Q: The target is a Streptomyces 4'-phosphopantetheinyl transferase: MFAPGRAASISHSAGIAVAVARGADGELPLGCDLELRPLPRAAALLVLRADEEPLLAVWSVTALFSAKESAWKALAVTDGGLRDLRASSCGDELRVGLRVDPARAVGVRVVHVGAAGVFSYVTGRDTVPG

The starting binder is a nanobody: QVQLQESGGGLVQAGGSLRLSCAASGRTFSIDMMAWFRQTPGKEREFVAAIEWSDGDPLYADSVKGRLTISRGNAKNTVSLQMNVLKPDDTAVYYCAANLRRSYRRTFYWGQGTQVTVSS

Backbone model:
């Protein structure tokens, strides 16, 4: 439940909830995701397509799942699944966009939480070069 | 609460066939993907096959291509794994897995598993 007059994105995992918020009149897309229970590497095919496999050299399956969940929320996607998003490395962040409309993309920062968890959030930057 | 329930496991002779099913039930959700994994004692779970729910596009591990077929089942929220030309090496506990969307997030779920035993 959000406070009145704010735009917010919520996530919860293992009984813990987090949110990011901005003033209701802001234009920056919001998205966040908390994953305290890591995904096994074998689940990578449920999150990624073949063109994203090189990301696993740098990013865990859990980080990529979380980044795609954050982007899903910020891009306000209503159909399809996480494999319909494409992630790529952009410095120390991920760029995540729609495969059907690659100009619709956001930057996502992933931070480690505890021993094996992650928290991700949309940075609000347009990571698509003009 | 969401549950995944596997069925269809059992004992079969080499060269035979089995059809596994998995049903997702519980509170309101939509399916992103459903998948099958398998596990033998002392090893980690191994990916077998998955299906994207939006278009029915299947994914297979190289070790099972041509022998196993994943499809959406006839019943609501079900996935099937048709297993043909079974080999003793296919003996394992087969687990259903799903990436299910509830409210504003996805959660990865596992079933309890069903034993498949292929005798020579």
């Amino acid at each position: 439940m959000f406070a009145p007059g704010r735009a917010a994105s919520i996530s919860h995992s293992a009984g813990i909830a987090v949110a990011v918020a901005r003033g209701a009149d802001g234009e920056l897309p919001l998205g966040c995701d908390l994953e305290l229970r890591p995904l096994p590497r074998a689940a990578a095919l449920l999150v990624l397509r073949a063109d994203e496999e090189p990301l696993l050299a740098v990013w865990s399956v859990t980080a990529l799942f979380s980044a795609k969940e954050s982007a899903w929320k910020a891009l306000a996607v209503t159909d399809g699944g996480l494999r319909d998003l494409r992630a790529s490395s952009c410095g120390d962040e991920l760029r995540v966009g729609l495969r059907v409309d690659p100009a619709r993309a956001v930057g996502v920062r992933v931070v480690h939480v505890g021993a094996a968890g992650v928290f991700s959030y949309v940075t609000g930057r347009d990571t698509v070069p003009g | 609460q969401v549950q995944l329930q596997e069925s269809g496991g059992g004992l079969v002779q080499a060269g035979g066939s089995l059809r596994l099913s998995c049903a997702a039930s519980g509170r309101t959700f939509s399916i992103d993907m459903m998948a099958w994994f398998r596990q033998t004692p002392g090893k980690e779970r191994e990916f077998v096959a998955a299906i994207e729910w939006s278009d029915g596009d299947p994914l297979y591990a190289d070790s099972v291509k041509g022998r196993l077929t994943i499809s959406r089942g006839n019943a609501k929220n079900t996935v099937s794994l048709q297993m043909n030309v079974l080999k003793p090496d296919d003996t394992a506990v087969y687990y259903c897995a799903a990436n299910l969307r509830r409210s504003y997030r996805r959660t990865f779920y596992w079933g309890q598993g069903t034993q498949v035993t292929v005798s020579s």

How does it sit?

A: The structures and outcomes here are all computer predictions, with nothing measured at the bench. Numbering runs sequentially along each chain, without an antibody scheme.

Binder M33, A35, F37, F47, F108 and W110 cover a largely nonpolar target patch from L39 to L46. Binder R106 lies against target F65, W72 and L82 and pairs with E69. Binder E52 forms salt bridges with target R49 and R83.

Q: In CDR3, R105 pairs with target E35 and hydrogen-bonds to the target's H12 backbone. Does R105K strengthen the binder's hold?

A: Yes, it strengthens predicted binding and becomes the template, the design that further edits build on. Lysine bridges target D33 and E35 and bonds to the L34 backbone. Its compact tip may fit this spot better than arginine's broad one.

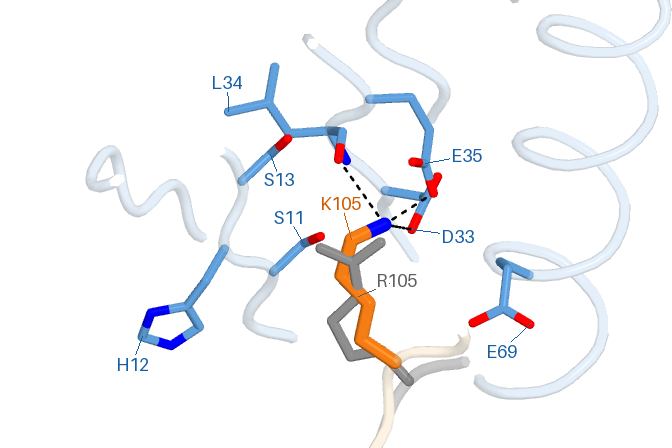
R105K beside target H12, D33, L34 and E35, with the old side chain gray, the new one orange and target residues blue. Only one of the repeated predictions is pictured each time, with dashes for its possible hydrogen bonds; a bond that most other predictions lack is treated as absent in the text.

Q: D32, in CDR1, grazes target G80, G81 and L82. With D32P swapped in, does the binder hold on any differently?

A: Yes, it is predicted to lose hold. Proline rests on target G80 and G81, but the pose shifts and binder K105 loses both salt bridges. The rigid ring may distort the loop.

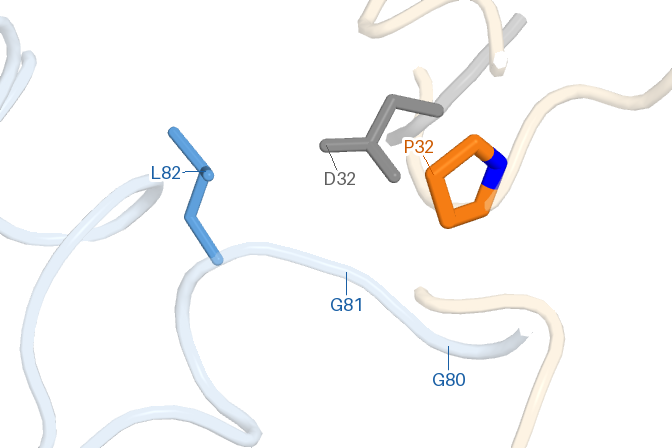
D32P with target G80, G81 and L82.

Q: F29, also in CDR1, has no lasting target contact. What's the verdict on F29D?

A: Very unfavourable, with much weaker predicted binding. The mutant cannot be placed reliably, so contacts offer no explanation. Phenylalanine may support the loop's fold in a way a charged residue cannot.

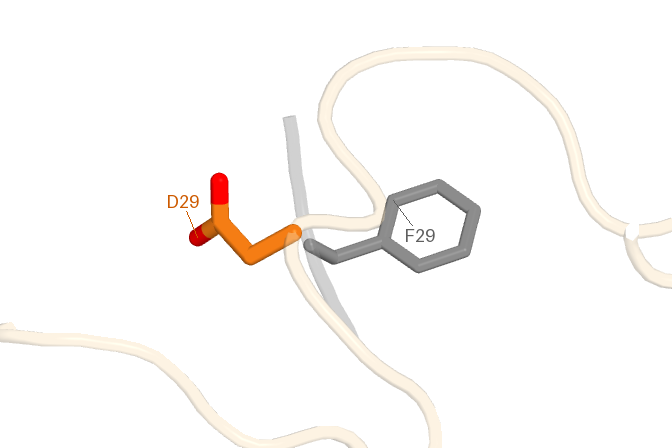
F29D laid onto the earlier design's pose.

Q: K105 pairs with target D33 and E35. Is K105N likely to harm binding?

A: No, it is predicted to be neutral, and the template keeps lysine. Asparagine trades the salt bridges for a hydrogen bond to target K73, suggesting that positive charge is not essential here.

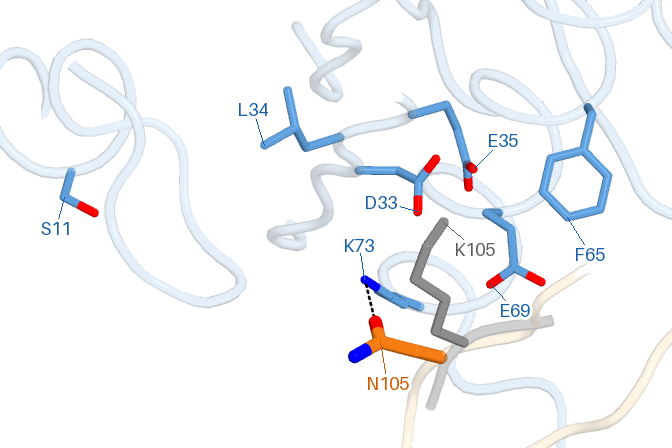
K105N with target D33, E35 and K73.

Q: D32 brushes target G80 to L82, and R101, in CDR3, rests on target W72. Does D32E+R101K strengthen the hold?

A: Yes, modelled binding strengthens, and both edits enter the template. E32 lies against target G81 and hydrogen-bonds to the L82 backbone, while K101 only skims target W72. Binder E52 also no longer sits near the like charge of target D84. Glutamate's extra reach may help, but neither edit can take sole credit.

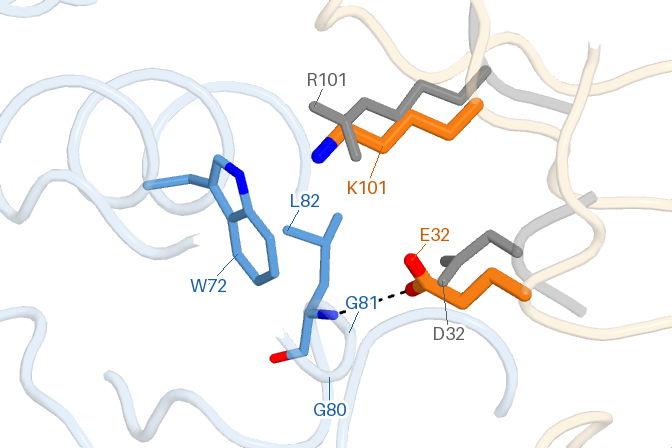
D32E+R101K with target W72, G80, G81 and L82.

Q: L59, in CDR2, lightly touches target L45 and R83. Does swapping in L59S change the hold?

A: Yes, the predicted hold loosens. Serine makes no steady contact, the binder shifts, and salt bridges to target R49 and D33 disappear. Bulk here may help steady the pose.

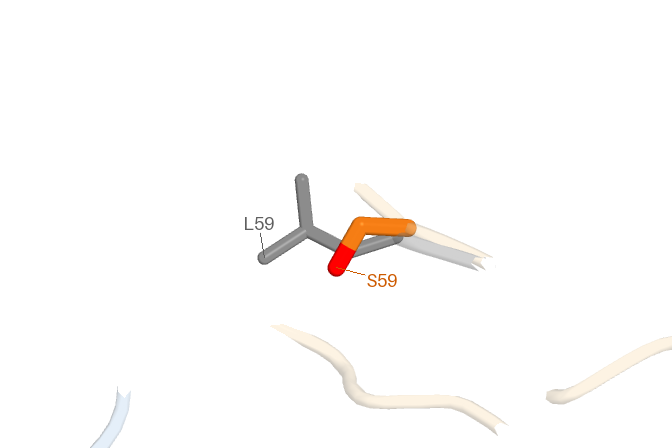
L59S, with the old binder laid onto the new pose.

Q: In CDR3, N99 grazes target L46 and F65, and K101 grazes target W72. What's the verdict on N99Y+K101V?

A: Unfavourable, with weaker computed binding. Y99 presses on target V47 and F65, but V101 has no stable contact, and binder E52 loses its bridge to target R49. Either edit could be responsible.

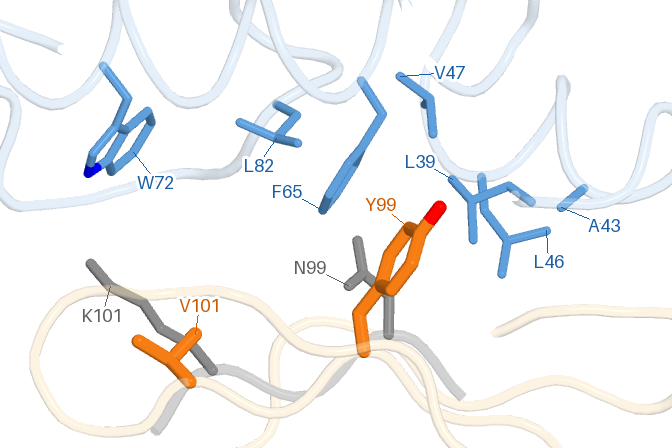
N99Y+K101V with target L46, V47, F65 and W72.

Q: E32 meets target G81 and the L82 backbone. Is E32S likely to be harmful?

A: Yes, it is predicted to be very harmful. Serine hardly reaches target G81, and the backbone bond goes. Binder E52 also parts from target R49, and binder R106 from target F65. Serine is probably too short to anchor this edge.

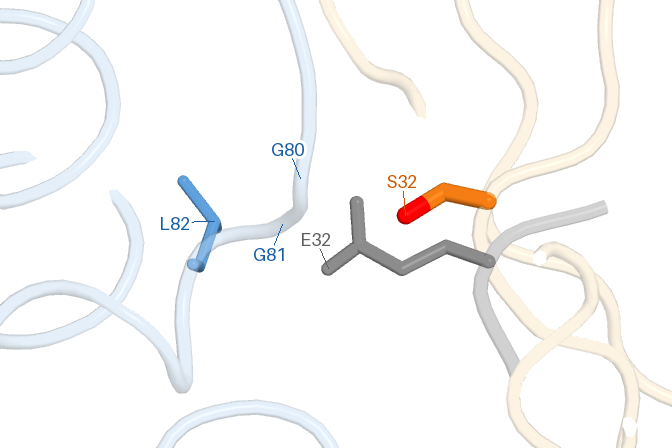
E32S with target G80, G81 and L82.

Q: N99 still only brushes target L46 and F65. Does N99L strengthen the hold?

A: Yes, predicted binding strengthens, and this mutant becomes the template. Leucine settles against target F65, though binder F108 loses touch with target L39. A nonpolar side chain plausibly suits these oily surroundings better than an amide.

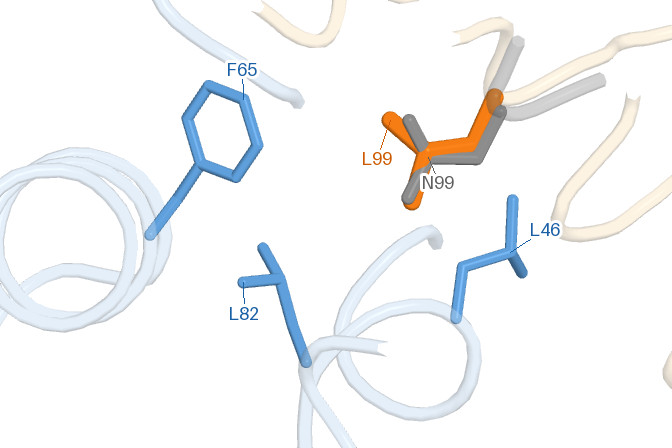
N99L with target L46, F65 and L82.

Q: L59 skims target L45 and R83. With L59Y, does the binder hold on any differently?

A: Not really; the predicted hold is much as before, so leucine stays. Tyrosine just reaches target R83. Binder F108 regains target L39 while binder L99 loses target F65, changes that may offset each other.

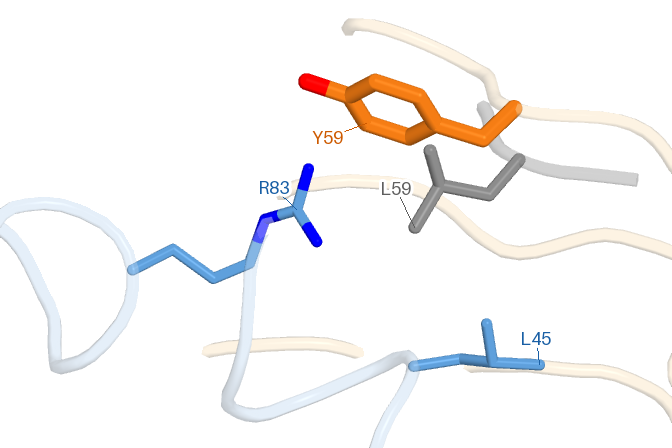
L59Y with target L45 and R83.

Q: Y104, in CDR3, has only glancing contact with target E69 and K73 in this template. What's the verdict on Y104T?

A: Neutral. Computed binding is about unchanged, and tyrosine stays. Threonine grazes the same two residues, so the ring seems dispensable.

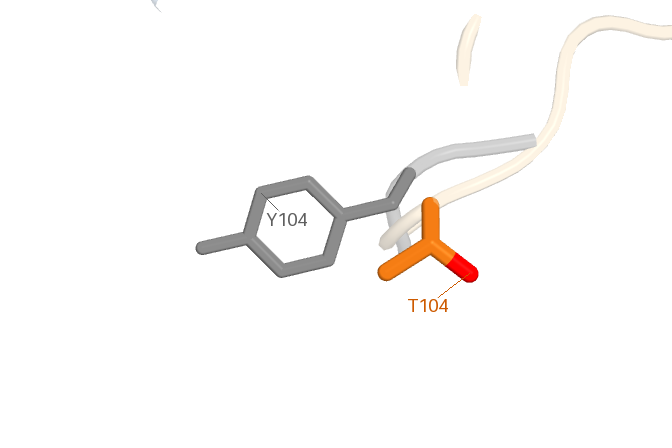
Close-up of Y104T.

Q: F108, in CDR3, sits on target A43 and L46. Is F108Y likely to be harmful?

A: Yes, weaker binding is expected. Tyrosine keeps those contacts and adds target P40, but binder F37 loses target A43, and binder L99 loses target F65. The hydroxyl may sit poorly in this nonpolar cluster.

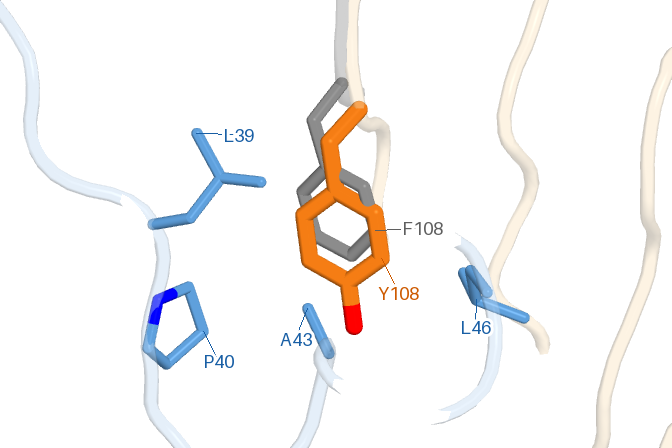
F108Y with target L39, P40, A43 and L46.

Q: Back at Y104, on the fringe of target E69 and K73, does Y104F strengthen the hold?

A: No, predicted binding stays roughly where it is, and the template stands. Phenylalanine brushes only target K73, suggesting that the hydroxyl adds little.

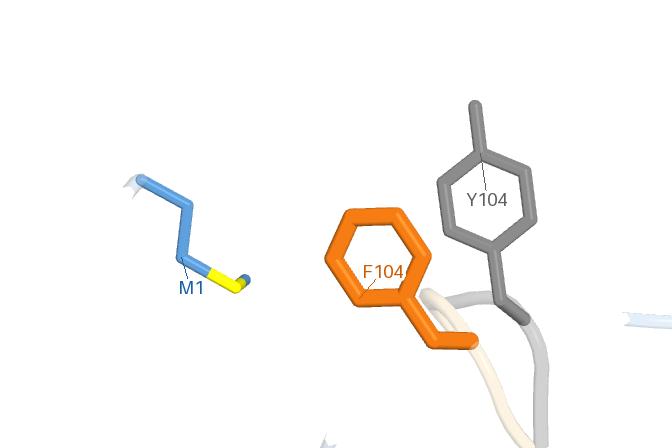
Y104F with target M1.

Q: A35, in CDR1, lies against target L46. Does swapping in A35R change the hold?

A: Yes, the modelled hold is far weaker. Arginine contacts target L45 and L46 and bonds to the L45 backbone, but brings its positive charge near target R83. Binder F37 and L99 lose target A43 and F65, respectively. Repulsion and crowding probably outweigh the added contacts.

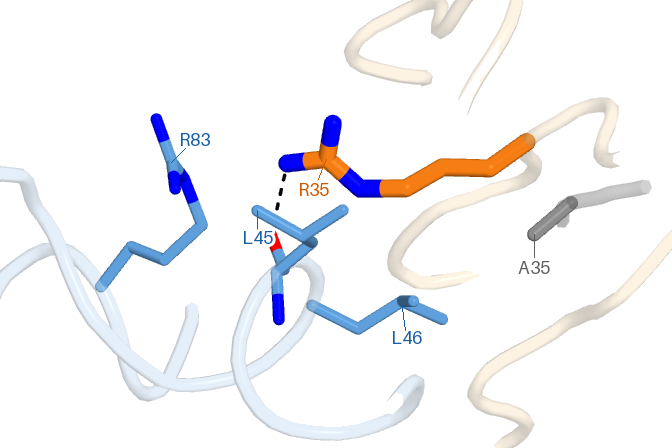
A35R with target L45, L46 and R83.

Q: L59 grazes target L45 and R83, and F108 rests on target A43 and L46. What's the verdict on L59I+F108K?

A: Unfavourable, with weaker predicted binding. I59 keeps the same light contacts. K108 instead pairs with target E35 and lies along L39 and F65, while binder A35 loses target L46. Poorer cover of that leucine is a plausible cause, though the two edits cannot be separated.

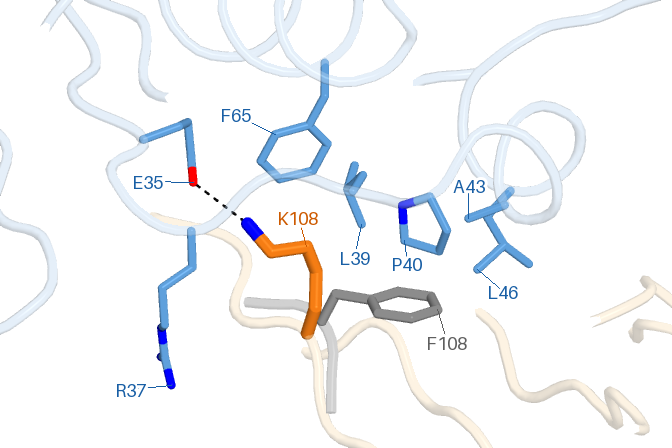
F108K with target E35, L39, A43, L46 and F65.

Q: Which design comes out best overall?

A: The one carrying D32E+N99L+R101K+R105K, with a confidently modelled interface and far better predicted binding than the start: QVQLQESGGGLVQAGGSLRLSCAASGRTFSIEMMAWFRQTPGKEREFVAAIEWSDGDPLYADSVKGRLTISRGNAKNTVSLQMNVLKPDDTAVYYCAALLKRSYKRTFYWGQGTQVTVSS

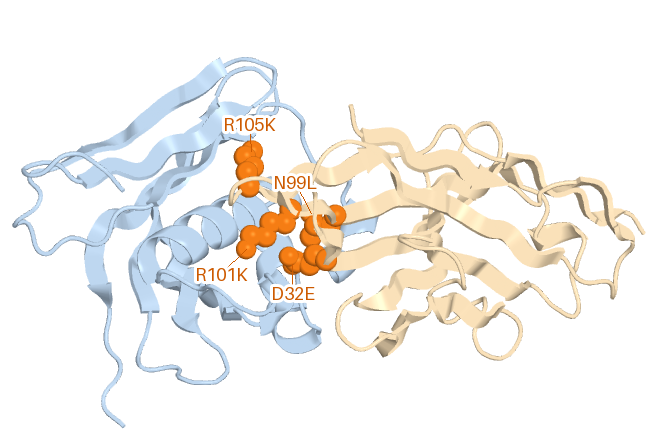
The final complex, with the target pale blue, the binder pale orange and side chains that differ from the start as orange spheres.

Q: So what does this target want from a binder?

A: The predictions favour a snug nonpolar core. Binder M33, A35, F37, F47, F108 and W110 cover the target from P40 to L46, and binder L99 meets target F65. Among the residues compared, small alanine does best at 35, leucine at 99 and phenylalanine at 108.

Around that core they favour polar anchors: a glutamate at 32 that reaches the target's L82 backbone, and lysine at 105 beside target D33 and E35, although asparagine does about as well. Binder E52 and R106 pair with target R83 and E69, respectively, but no mutant tests them. Binder position 104 tolerates threonine or phenylalanine, and 59 accepts leucine or tyrosine.

The predictions argue against proline or serine at 32, serine at 59, a bulky positive residue at 35, added polarity at 108, and an acid in place of F29, even though that residue makes no steady contact with the target.